The binder, a nanobody, covers a patch of the target that is mostly loop with a short stretch of strand. Exposed aromatic rings sit at its centre, with acidic residues to one side and arginines close by. The target is an SRCR domain-containing protein from Gnathostomata. Every structure and every verdict below is computed: a model judges the interface on screen, and nothing has been measured.

Target sequence: GSPPRRVSQTTPGPTSSNSTVRLIGSTSRCSGRVEIFRNGQWGTVCDDFWSLNNAQVVCQQVGCGRATRALRWAYFGPGSGPIWLDNVQCSGNELSITDCVHGGLGSHNCRHDEDAGVICQGKCIFLF

Starting nanobody: DVQLVESGGGLVHPGGSLRLSCAASGRISNPDSMGWFRQAPGKDREFVAAIELEGDSTYYADSVQGRFTISRDNDKNSVYLQMNSLKPEDTAVYYCAARALLLGDTPIYMRVYWGRGTQVTVSS

Structure prediction before any mutation:
Amino acid sequence: GSPPRRVSQTTPGPTSSNSTVRLIGSTSRCSGRVEIFRNGQWGTVCDDFWSLNNAQVVCQQVGCGRATRALRWAYFGPGSGPIWLDNVQCSGNELSITDCVHGGLGSHNCRHDEDAGVICQGKCIFLF
Amino acid sequence: DVQLVESGGGLVHPGGSLRLSCAASGRISNPDSMGWFRQAPGKDREFVAAIELEGDSTYYADSVQGRFTISRDNDKNSVYLQMNSLKPEDTAVYYCAARALLLGDTPIYMRVYWGRGTQVTVSS
């Protein structure tokens, strides 16, 4: 079948500049604490309602394939700085985690002991 | 308000074992997960282990994987941390934490309850 627009490049910039989401705190580039760059700062995501669908969006956004785990309780260590998102509820098909339903930028009742993380299947064996 | 109370800490020689317990002083409505954290002097509090109450999935910090086991009773009021092969690096105050939904107004929030901690000291 013909590949649909799904293989097409999203034009530069709407949700994923090259520095908008990163995974930190692991030896694998495809697992770690989820951090989002906004307003000149890296910040974290609170793990309230953190689900495999949320992890799926992050894993695809960072080019690491399917999510295998959504991790809570700062599994990969606490971050610092702002907590950008809370109550994130992705369907799993969004292009960026910031396109998912959430509680409003910077709106949270969290601490960094609650930073969300992911494990993706795209470990060292995926070429990006 | 609900209080979490840890017990089972103490002094132990390297290679020894301890079992920590955490009990809630009252009922936690709509519990979601429970976990253990620790804080050594001069360091940030760090994650140790967690259990998700739906499905009983567990996960552990790399530094304790294979040595520590988190578990809970069927009554859901208590969580335990079995700590084996203890090392001096495990010396810390260990805190129990529990997360539960706060049903009520929108948006729905979660609340985290923290215990006051129990000291674990591993030394010869």

Residues are numbered sequentially along each chain as shown, not by an antibody scheme.

On the target, Trp73 is the hub. In the starting design, binder residues Ser33, Phe37, Phe47, Ala50, Ala97, Arg99 and Val112 all pack against it. Around it, binder Asp32 and Glu52 form salt bridges with target Arg72, binder Arg99 pairs with target Asp47, and binder Tyr59 lies over target Arg69, Leu71 and Tyr75. Farther along CDR3, binder Leu101, Ile108 and Met110 reach target Phe49.

## Candidate 1: Tyr109→Ser

This swap in CDR3 is predicted to bind more tightly than the starting design, and it is carried forward. Tyr109 packs on target Asn109; the much smaller Ser109 only grazes target Phe49. The neighbouring backbone hydrogen bond from binder Ile108 to target Asn87 also disappears. The contacts therefore shrink while the prediction improves, and they don't explain why. What the result does suggest is that the large aromatic ring isn't needed here.

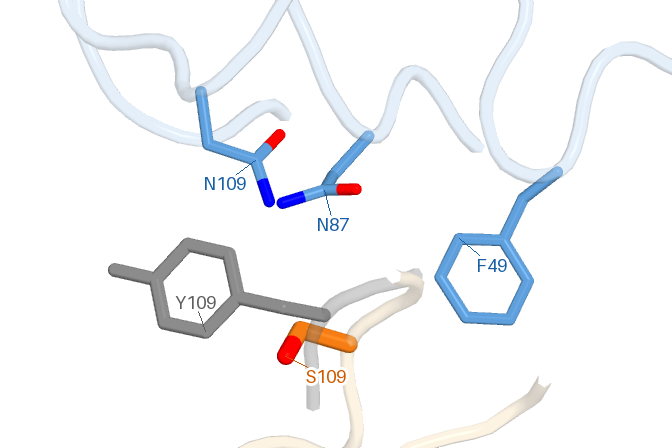
Close-up of Tyr109→Ser with target residues Phe49, Asn87 and Asn109; the old side chain is gray, the new one orange and the target's residues blue. Only one of the repeated predictions is pictured each time, with dashes for its possible hydrogen bonds; the text follows the consensus of the predictions, so the two can differ.

## Candidate 2: Met110→Gln

Made on the Ser109 design, this CDR3 swap leaves predicted affinity about where it was, so Met110 stays. Met110 packs on target Asp48 and Phe49, and its backbone hydrogen-bonds to target Asn109. Gln110 keeps all of that and adds a side-chain hydrogen bond to the backbone of Phe49. Elsewhere, binder Trp114 gains packing on target Trp73, while binder Phe37 loses target Asp113 and binder Ala50 loses Trp73. A plausible reading is that the new polar contact merely offsets the loss of a greasier side chain.

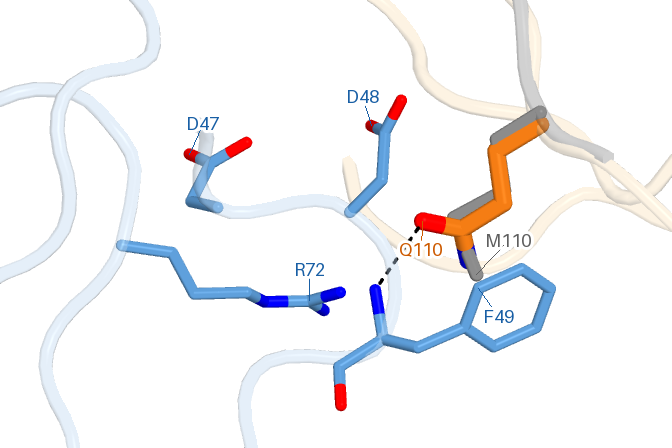
Close-up of Met110→Gln with target residues Asp47, Asp48, Phe49 and Arg72.

## Candidate 3: Ala97→Phe + Val112→Gln

With both CDR3 swaps in place, predicted binding is weaker than for the best design so far, and neither is kept. Phe97 still packs on target Trp73, as Ala97 does. Val112 touches both Trp73 and Glu114 of the target, but Gln112 holds only Glu114. Around them, binder Ser33 loses its hydrogen bond to Trp73, binder Tyr59 trades target Tyr75 for Trp73, and binder Ile108 gains packing on target Phe49. The weakened hold on Trp73 may be the cost, though the pair can't show which swap is responsible.

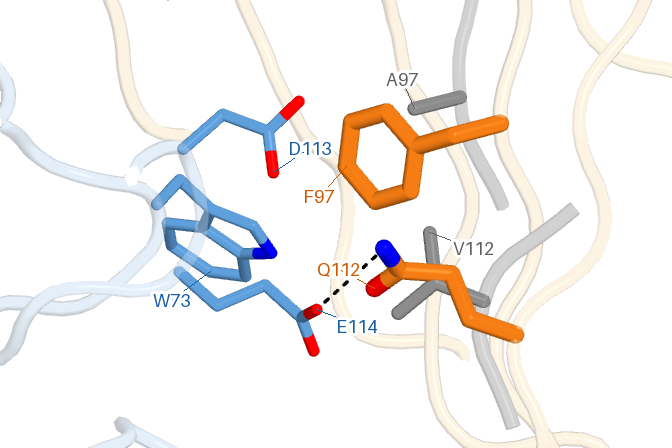
Close-up of Ala97→Phe and Val112→Gln with target residues Trp73, Asp113 and Glu114.

## Candidate 4: Asp32→Glu + Ser33→Ile

This CDR1 pair is a far poorer predicted binder, and the best design so far stands. In that design, Asp32 forms a salt bridge with target Arg72 and Ser33 hydrogen-bonds to target Trp73. For the double variant the model finds no placement it trusts, so there are no new contacts to read. Glu32 would keep the negative charge on a longer side chain, whereas Ile33 cannot hydrogen-bond through its side chain at all. That loss of polarity may matter, but the two effects remain tangled.

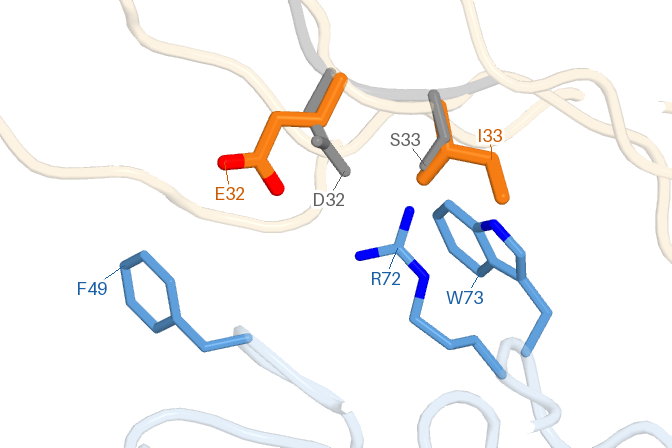
Close-up of Asp32→Glu and Ser33→Ile, laid onto the earlier design's pose, with target residues Phe49, Arg72 and Trp73.

## Candidate 5: Ser33→Asp + Arg99→Lys

Joining a CDR1 swap to a CDR3 swap changes predicted affinity very little, and neither is adopted. Asp33 keeps the hydrogen bond to target Trp73, packs on it, and adds a salt bridge with target Arg72. Arg99 already pairs with target Asp47 and Asp48 and packs on Trp73; Lys99 keeps these contacts and reaches target Glu114 as well. Binder Phe37 loses Asp113 and binder Ala50 loses Trp73. On paper the contacts look richer, yet the prediction doesn't follow, and this pair alone can't say why.

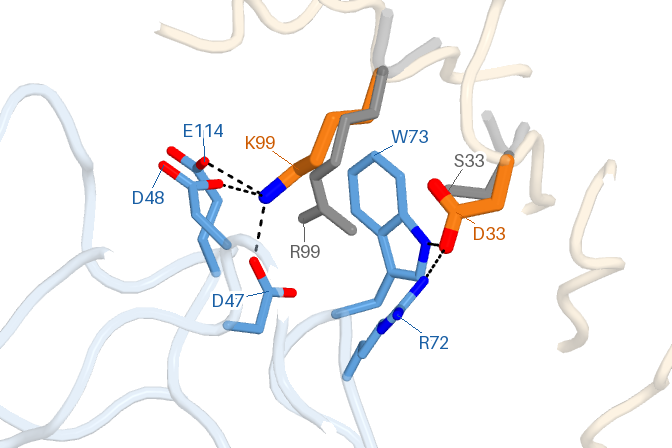
Close-up of Ser33→Asp and Arg99→Lys with target residues Asp47, Asp48, Arg72, Trp73 and Glu114.

## Candidate 6: Arg99→Lys

On its own, with Ser33 left in place, this swap is predicted to bind far more tightly, and Lys99 joins Ser109 in the best design so far. Arg99 pairs with target Asp47 and Asp48 while sitting near the like charge of target Arg72. Lys99 keeps both salt bridges, adds one with target Glu114, and packs on Arg72 as well as Trp73. It remains close to Arg72's charge, and binder Ala50 loses its packing on Trp73. The extra acidic partner is a likely contributor. Set beside the previous candidate, this result also implies that Asp33 cancels the benefit of Lys99.

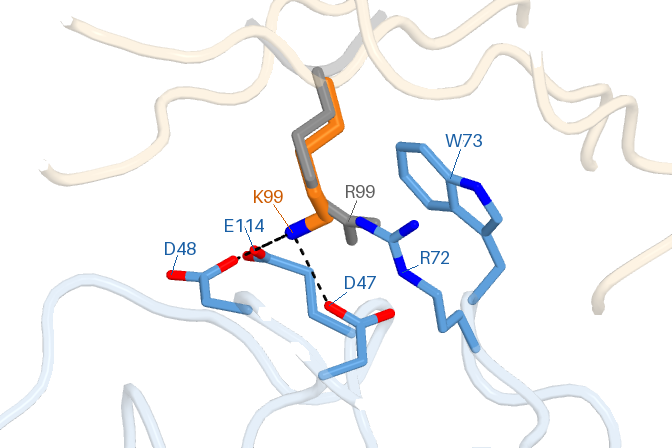
Close-up of Arg99→Lys with target residues Asp47, Asp48, Arg72, Trp73 and Glu114.

## Candidate 7: Lys99→Phe

Replacing the new lysine with phenylalanine makes predicted binding far weaker, so Lys99 stays. Lys99 holds three acidic target residues, Asp47, Asp48 and Glu114, and packs on Arg72 and Trp73. With Phe99 the model no longer offers a dependable pose, so its contacts are unknown. Phenylalanine could in principle stack near Trp73, but it has no charge to offer the acidic cluster, which probably accounts for much of the fall.

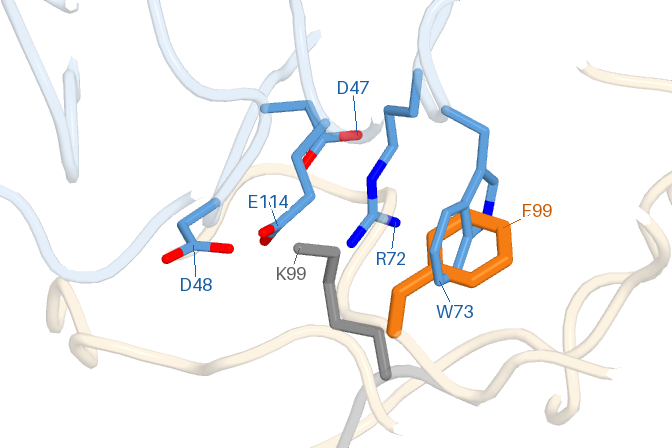
Close-up of Lys99→Phe, laid onto the earlier design's pose, with target residues Asp47, Asp48, Arg72, Trp73 and Glu114.

## Candidate 8: Ser57→Asp + Val112→Ala

Predicted affinity rises with this pair, one swap in CDR2 and one in CDR3, and both are carried forward. Ser57 has no lasting contact with the target, whereas Asp57 forms a salt bridge with target Arg69. Ala112, though smaller than Val112, still packs on target Trp73 and Glu114. The backbone hydrogen bond from binder Tyr60 to target Tyr75 is lost. Opposite charges meeting at Arg69 offer one possible reason for the gain, but the swaps came together and the credit can't be divided.

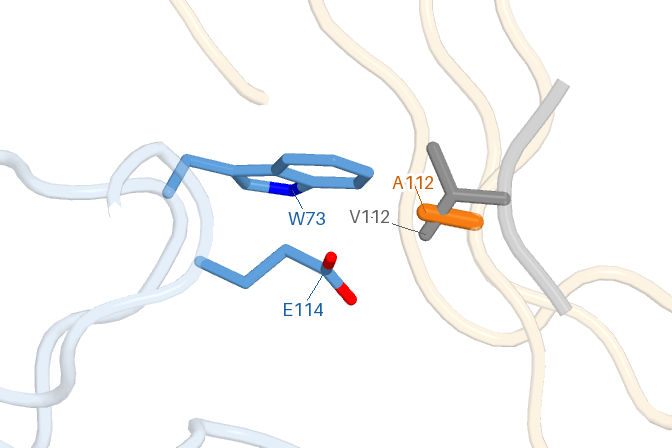
Close-up of Val112→Ala with target residues Trp73 and Glu114.

## Candidate 9: Ser33→Glu + Tyr59→Gln

This CDR1 and CDR2 pair is predicted to bind more weakly than the best design so far, which is kept. Glu33 retains the hydrogen bond and packing at target Trp73 and gains a salt bridge with target Arg72, but binder Asp32 loses its own salt bridge there. Gln59 still packs on target Leu71 and Tyr75, adds Arg72, and keeps its side-chain hydrogen bond to Arg72's backbone. Among the neighbours, binder Glu52 packs on Arg72, binder Asp62 hydrogen-bonds to Tyr75, and binder Lys99 packs on Glu114. One acid seems to displace another at Arg72, which would bring little net gain; the share owed to Gln59 is unclear.

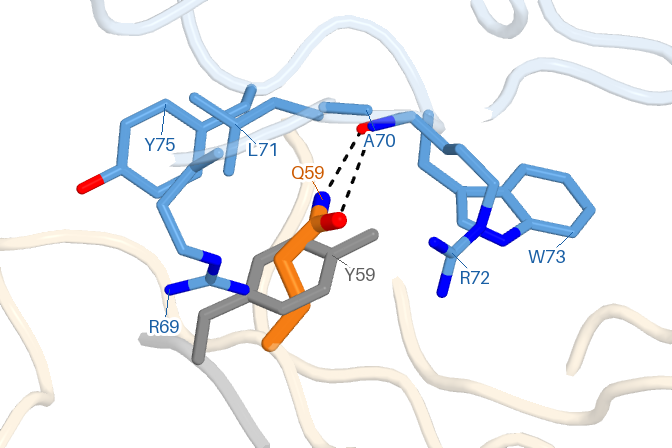
Close-up of Tyr59→Gln with target residues Arg69, Ala70, Leu71, Arg72, Trp73 and Tyr75.

## Candidate 10: Ser33→Ala

Trimming the CDR1 serine to alanine gives a poorer predicted binder, and Ser33 remains. Ser33 both hydrogen-bonds to target Trp73 and packs on it; Ala33 only packs. Binder Ala112 also loses its packing on Trp73, while binder Lys99 gains some on target Asp47. Because the swap is so small and made alone, the missing hydrogen bond is the natural suspect.

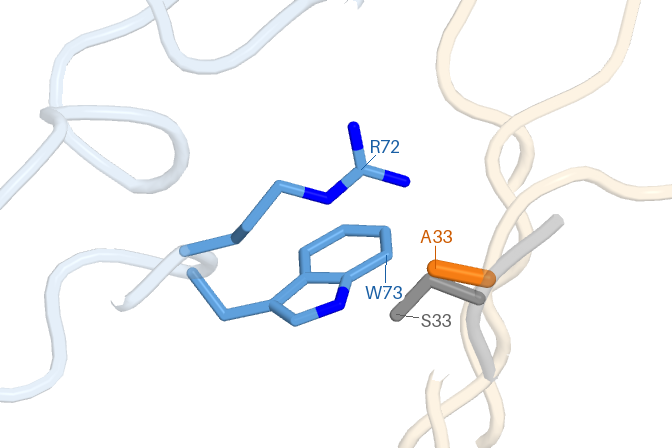
Close-up of Ser33→Ala with target residues Arg72 and Trp73.

## Candidate 11: Lys99→Glu + Arg111→Tyr

These two CDR3 swaps together send predicted affinity down by a large margin, and both are dropped. Lys99 makes its salt bridges with target Asp47, Asp48 and Glu114, while binder Arg111 has only a marginal touch on target Asn109. The model can't place the variant reliably. Glu99 would set a negative charge facing three others, and that repulsion is the likelier culprit, although Tyr111 isn't tested separately.

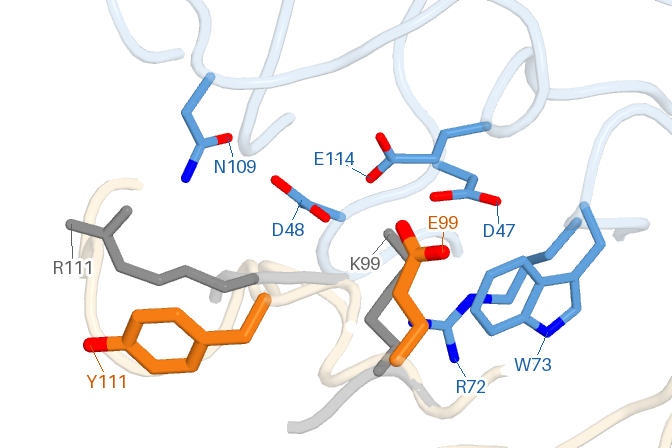
Close-up of Lys99→Glu and Arg111→Tyr, laid onto the earlier design's pose, with target residues Asp47, Asp48, Arg72, Trp73, Asn109 and Glu114.

## Candidate 12: Tyr59→Asp

This CDR2 swap barely moves the prediction, and Tyr59 is retained. Tyr59 packs on target Leu71 and Tyr75, and its side chain hydrogen-bonds to the backbone of target Arg72. Asp59 keeps only the packing on Tyr75 but forms a salt bridge with target Arg69. It appears that a charge pair can stand in for the lost aromatic and polar contacts.

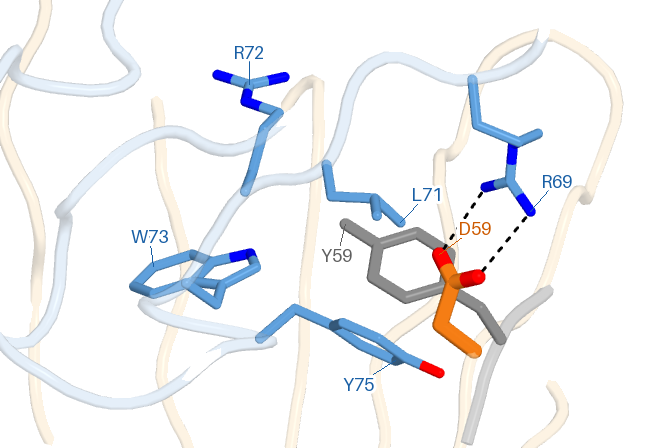
Close-up of Tyr59→Asp with target residues Arg69, Leu71, Arg72, Trp73 and Tyr75.

## Candidate 13: Leu101→Met

Predicted binding is essentially unchanged by this CDR3 swap, so Leu101 stays. Leu101 makes only fleeting contact with target Phe49, while Met101 packs on it properly. Both side chains are hydrophobic and similar in size, which may be why the firmer contact brings no visible gain.

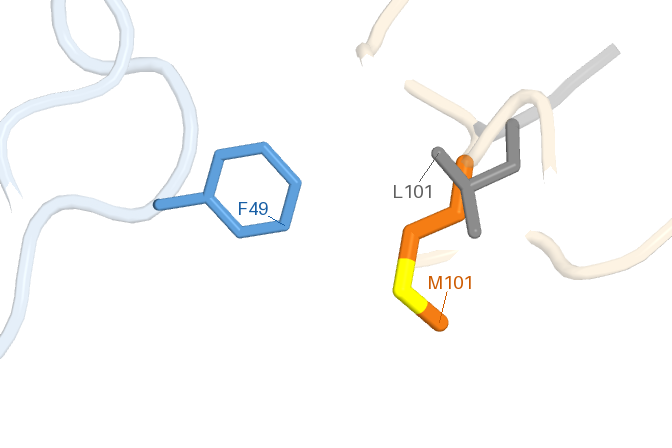
Close-up of Leu101→Met with target residue Phe49.

## Candidate 14: Ser109→Leu

Returning some bulk to this CDR3 position makes no clear difference to predicted affinity, and Ser109 is kept. Ser109 skims target Asn109; Leu109 does little more at target Phe49 and Asn87. Binder Trp114 gains packing on target Arg111, but binder Ala112 loses its packing on target Trp73 and Glu114. The side chain at 109 finds no firm partner either way, consistent with a level result.

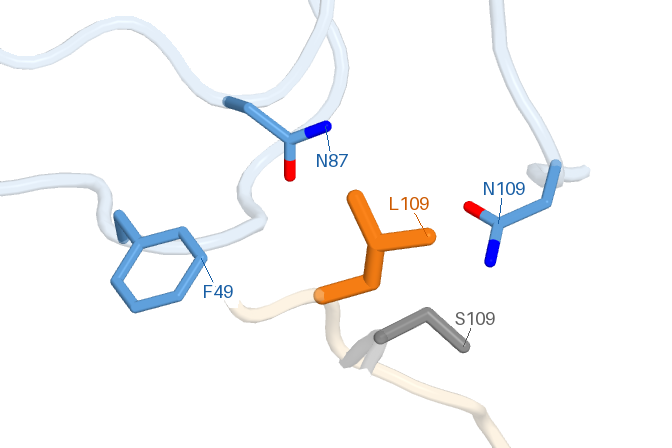
Close-up of Ser109→Leu with target residues Phe49, Asn87 and Asn109.

## Candidate 15: Asp57→Gln

Neutralising this CDR2 acid leaves the candidate about level with the best design so far, and Asp57 stays. Asp57 has a salt bridge with target Arg69, whereas Gln57 scarcely meets that residue. Binder Lys99 picks up packing on target Asp47. The salt bridge therefore seems to add little by itself, perhaps because it lies away from the Trp73 hub.

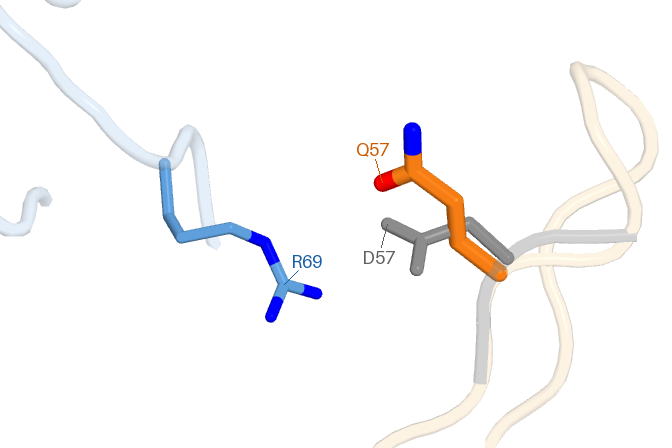
Close-up of Asp57→Gln with target residue Arg69.

## Candidate 16: Tyr59→Phe + Lys99→Leu

The pair, one swap in CDR2 and one in CDR3, is predicted to bind far more weakly, and neither is accepted. Phe59 packs on target Arg69, Leu71 and Tyr75 but gives up the hydrogen bond to Arg72's backbone. Leu99 packs on target Asp47, Arg72 and Trp73 but loses all three salt bridges. The missing positive charge at 99 is the probable main cause, though Phe59 may add to the damage.

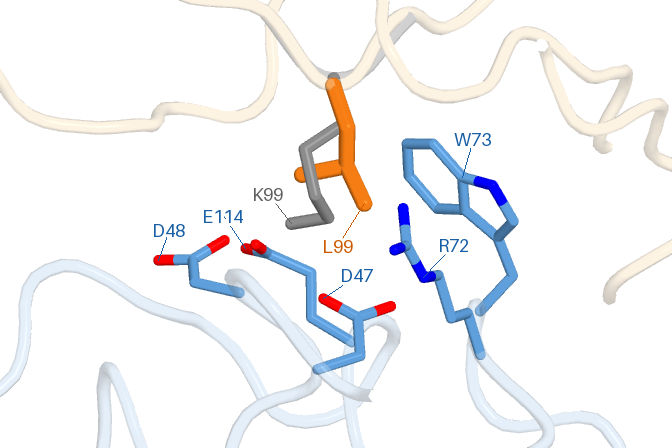
Close-up of Lys99→Leu with target residues Asp47, Asp48, Arg72, Trp73 and Glu114.

## The best design overall

The best design is the one reached with Candidate 8. It carries Ser57→Asp, Arg99→Lys, Tyr109→Ser and Val112→Ala, and is predicted to bind far more tightly than the starting nanobody.

Final nanobody: DVQLVESGGGLVHPGGSLRLSCAASGRISNPDSMGWFRQAPGKDREFVAAIELEGDDTYYADSVQGRFTISRDNDKNSVYLQMNSLKPEDTAVYYCAAKALLLGDTPISMRAYWGRGTQVTVSS

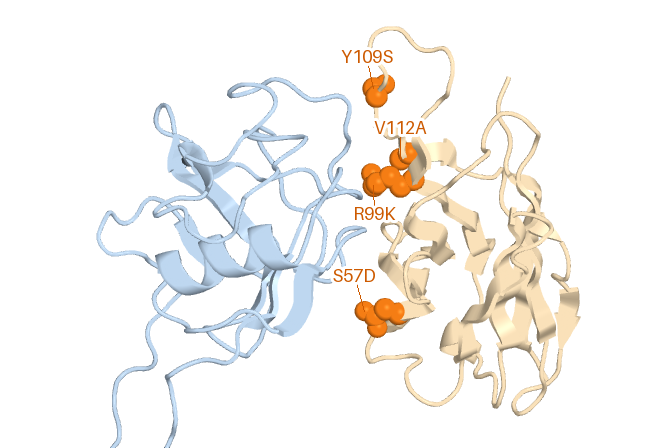
The whole final complex, with the target in pale blue, the binder in pale orange and the side chains that differ from the start as orange spheres.

## What this target wants from a binder

The predictions favor a binder built around target Trp73, with a positive charge beside it. Binder position 99 matters most: lysine, facing target Asp47, Asp48 and Glu114, is preferred to arginine. Phenylalanine there is predicted to be very costly, and leucine and glutamate fare as badly in pairs. Packing on Trp73 alone doesn't replace the charge.

Position 33 favors a small, polar serine that hydrogen-bonds to Trp73. Alanine loses that bond and ranks lower. Aspartate and glutamate keep it and add a salt bridge with target Arg72, yet aspartate appears to cancel the gain from Lys99, and glutamate appears only in a weaker pair. Asp32 and Glu52 already supply acids for Arg72, so a further one isn't favored. The one swap at Asp32 was paired with Ile33, so its own effect is unknown.

Other positions are more forgiving. Position 59 accepts tyrosine or aspartate, and 110 accepts methionine or glutamine. At 101, leucine and methionine are about equal. Position 109 does better with serine than tyrosine, while leucine matches serine. Aspartate and glutamine at 57 come out level, so the salt bridge with target Arg69 looks optional. At 112, alanine belongs to a better pair and glutamine to a worse one, which hints at a small hydrophobic residue without proving it.

The advice, then, is to protect Lys99 and Ser33 first, to avoid losing or reversing the charge at 99, and not to assume that more contacts mean a better predicted binder.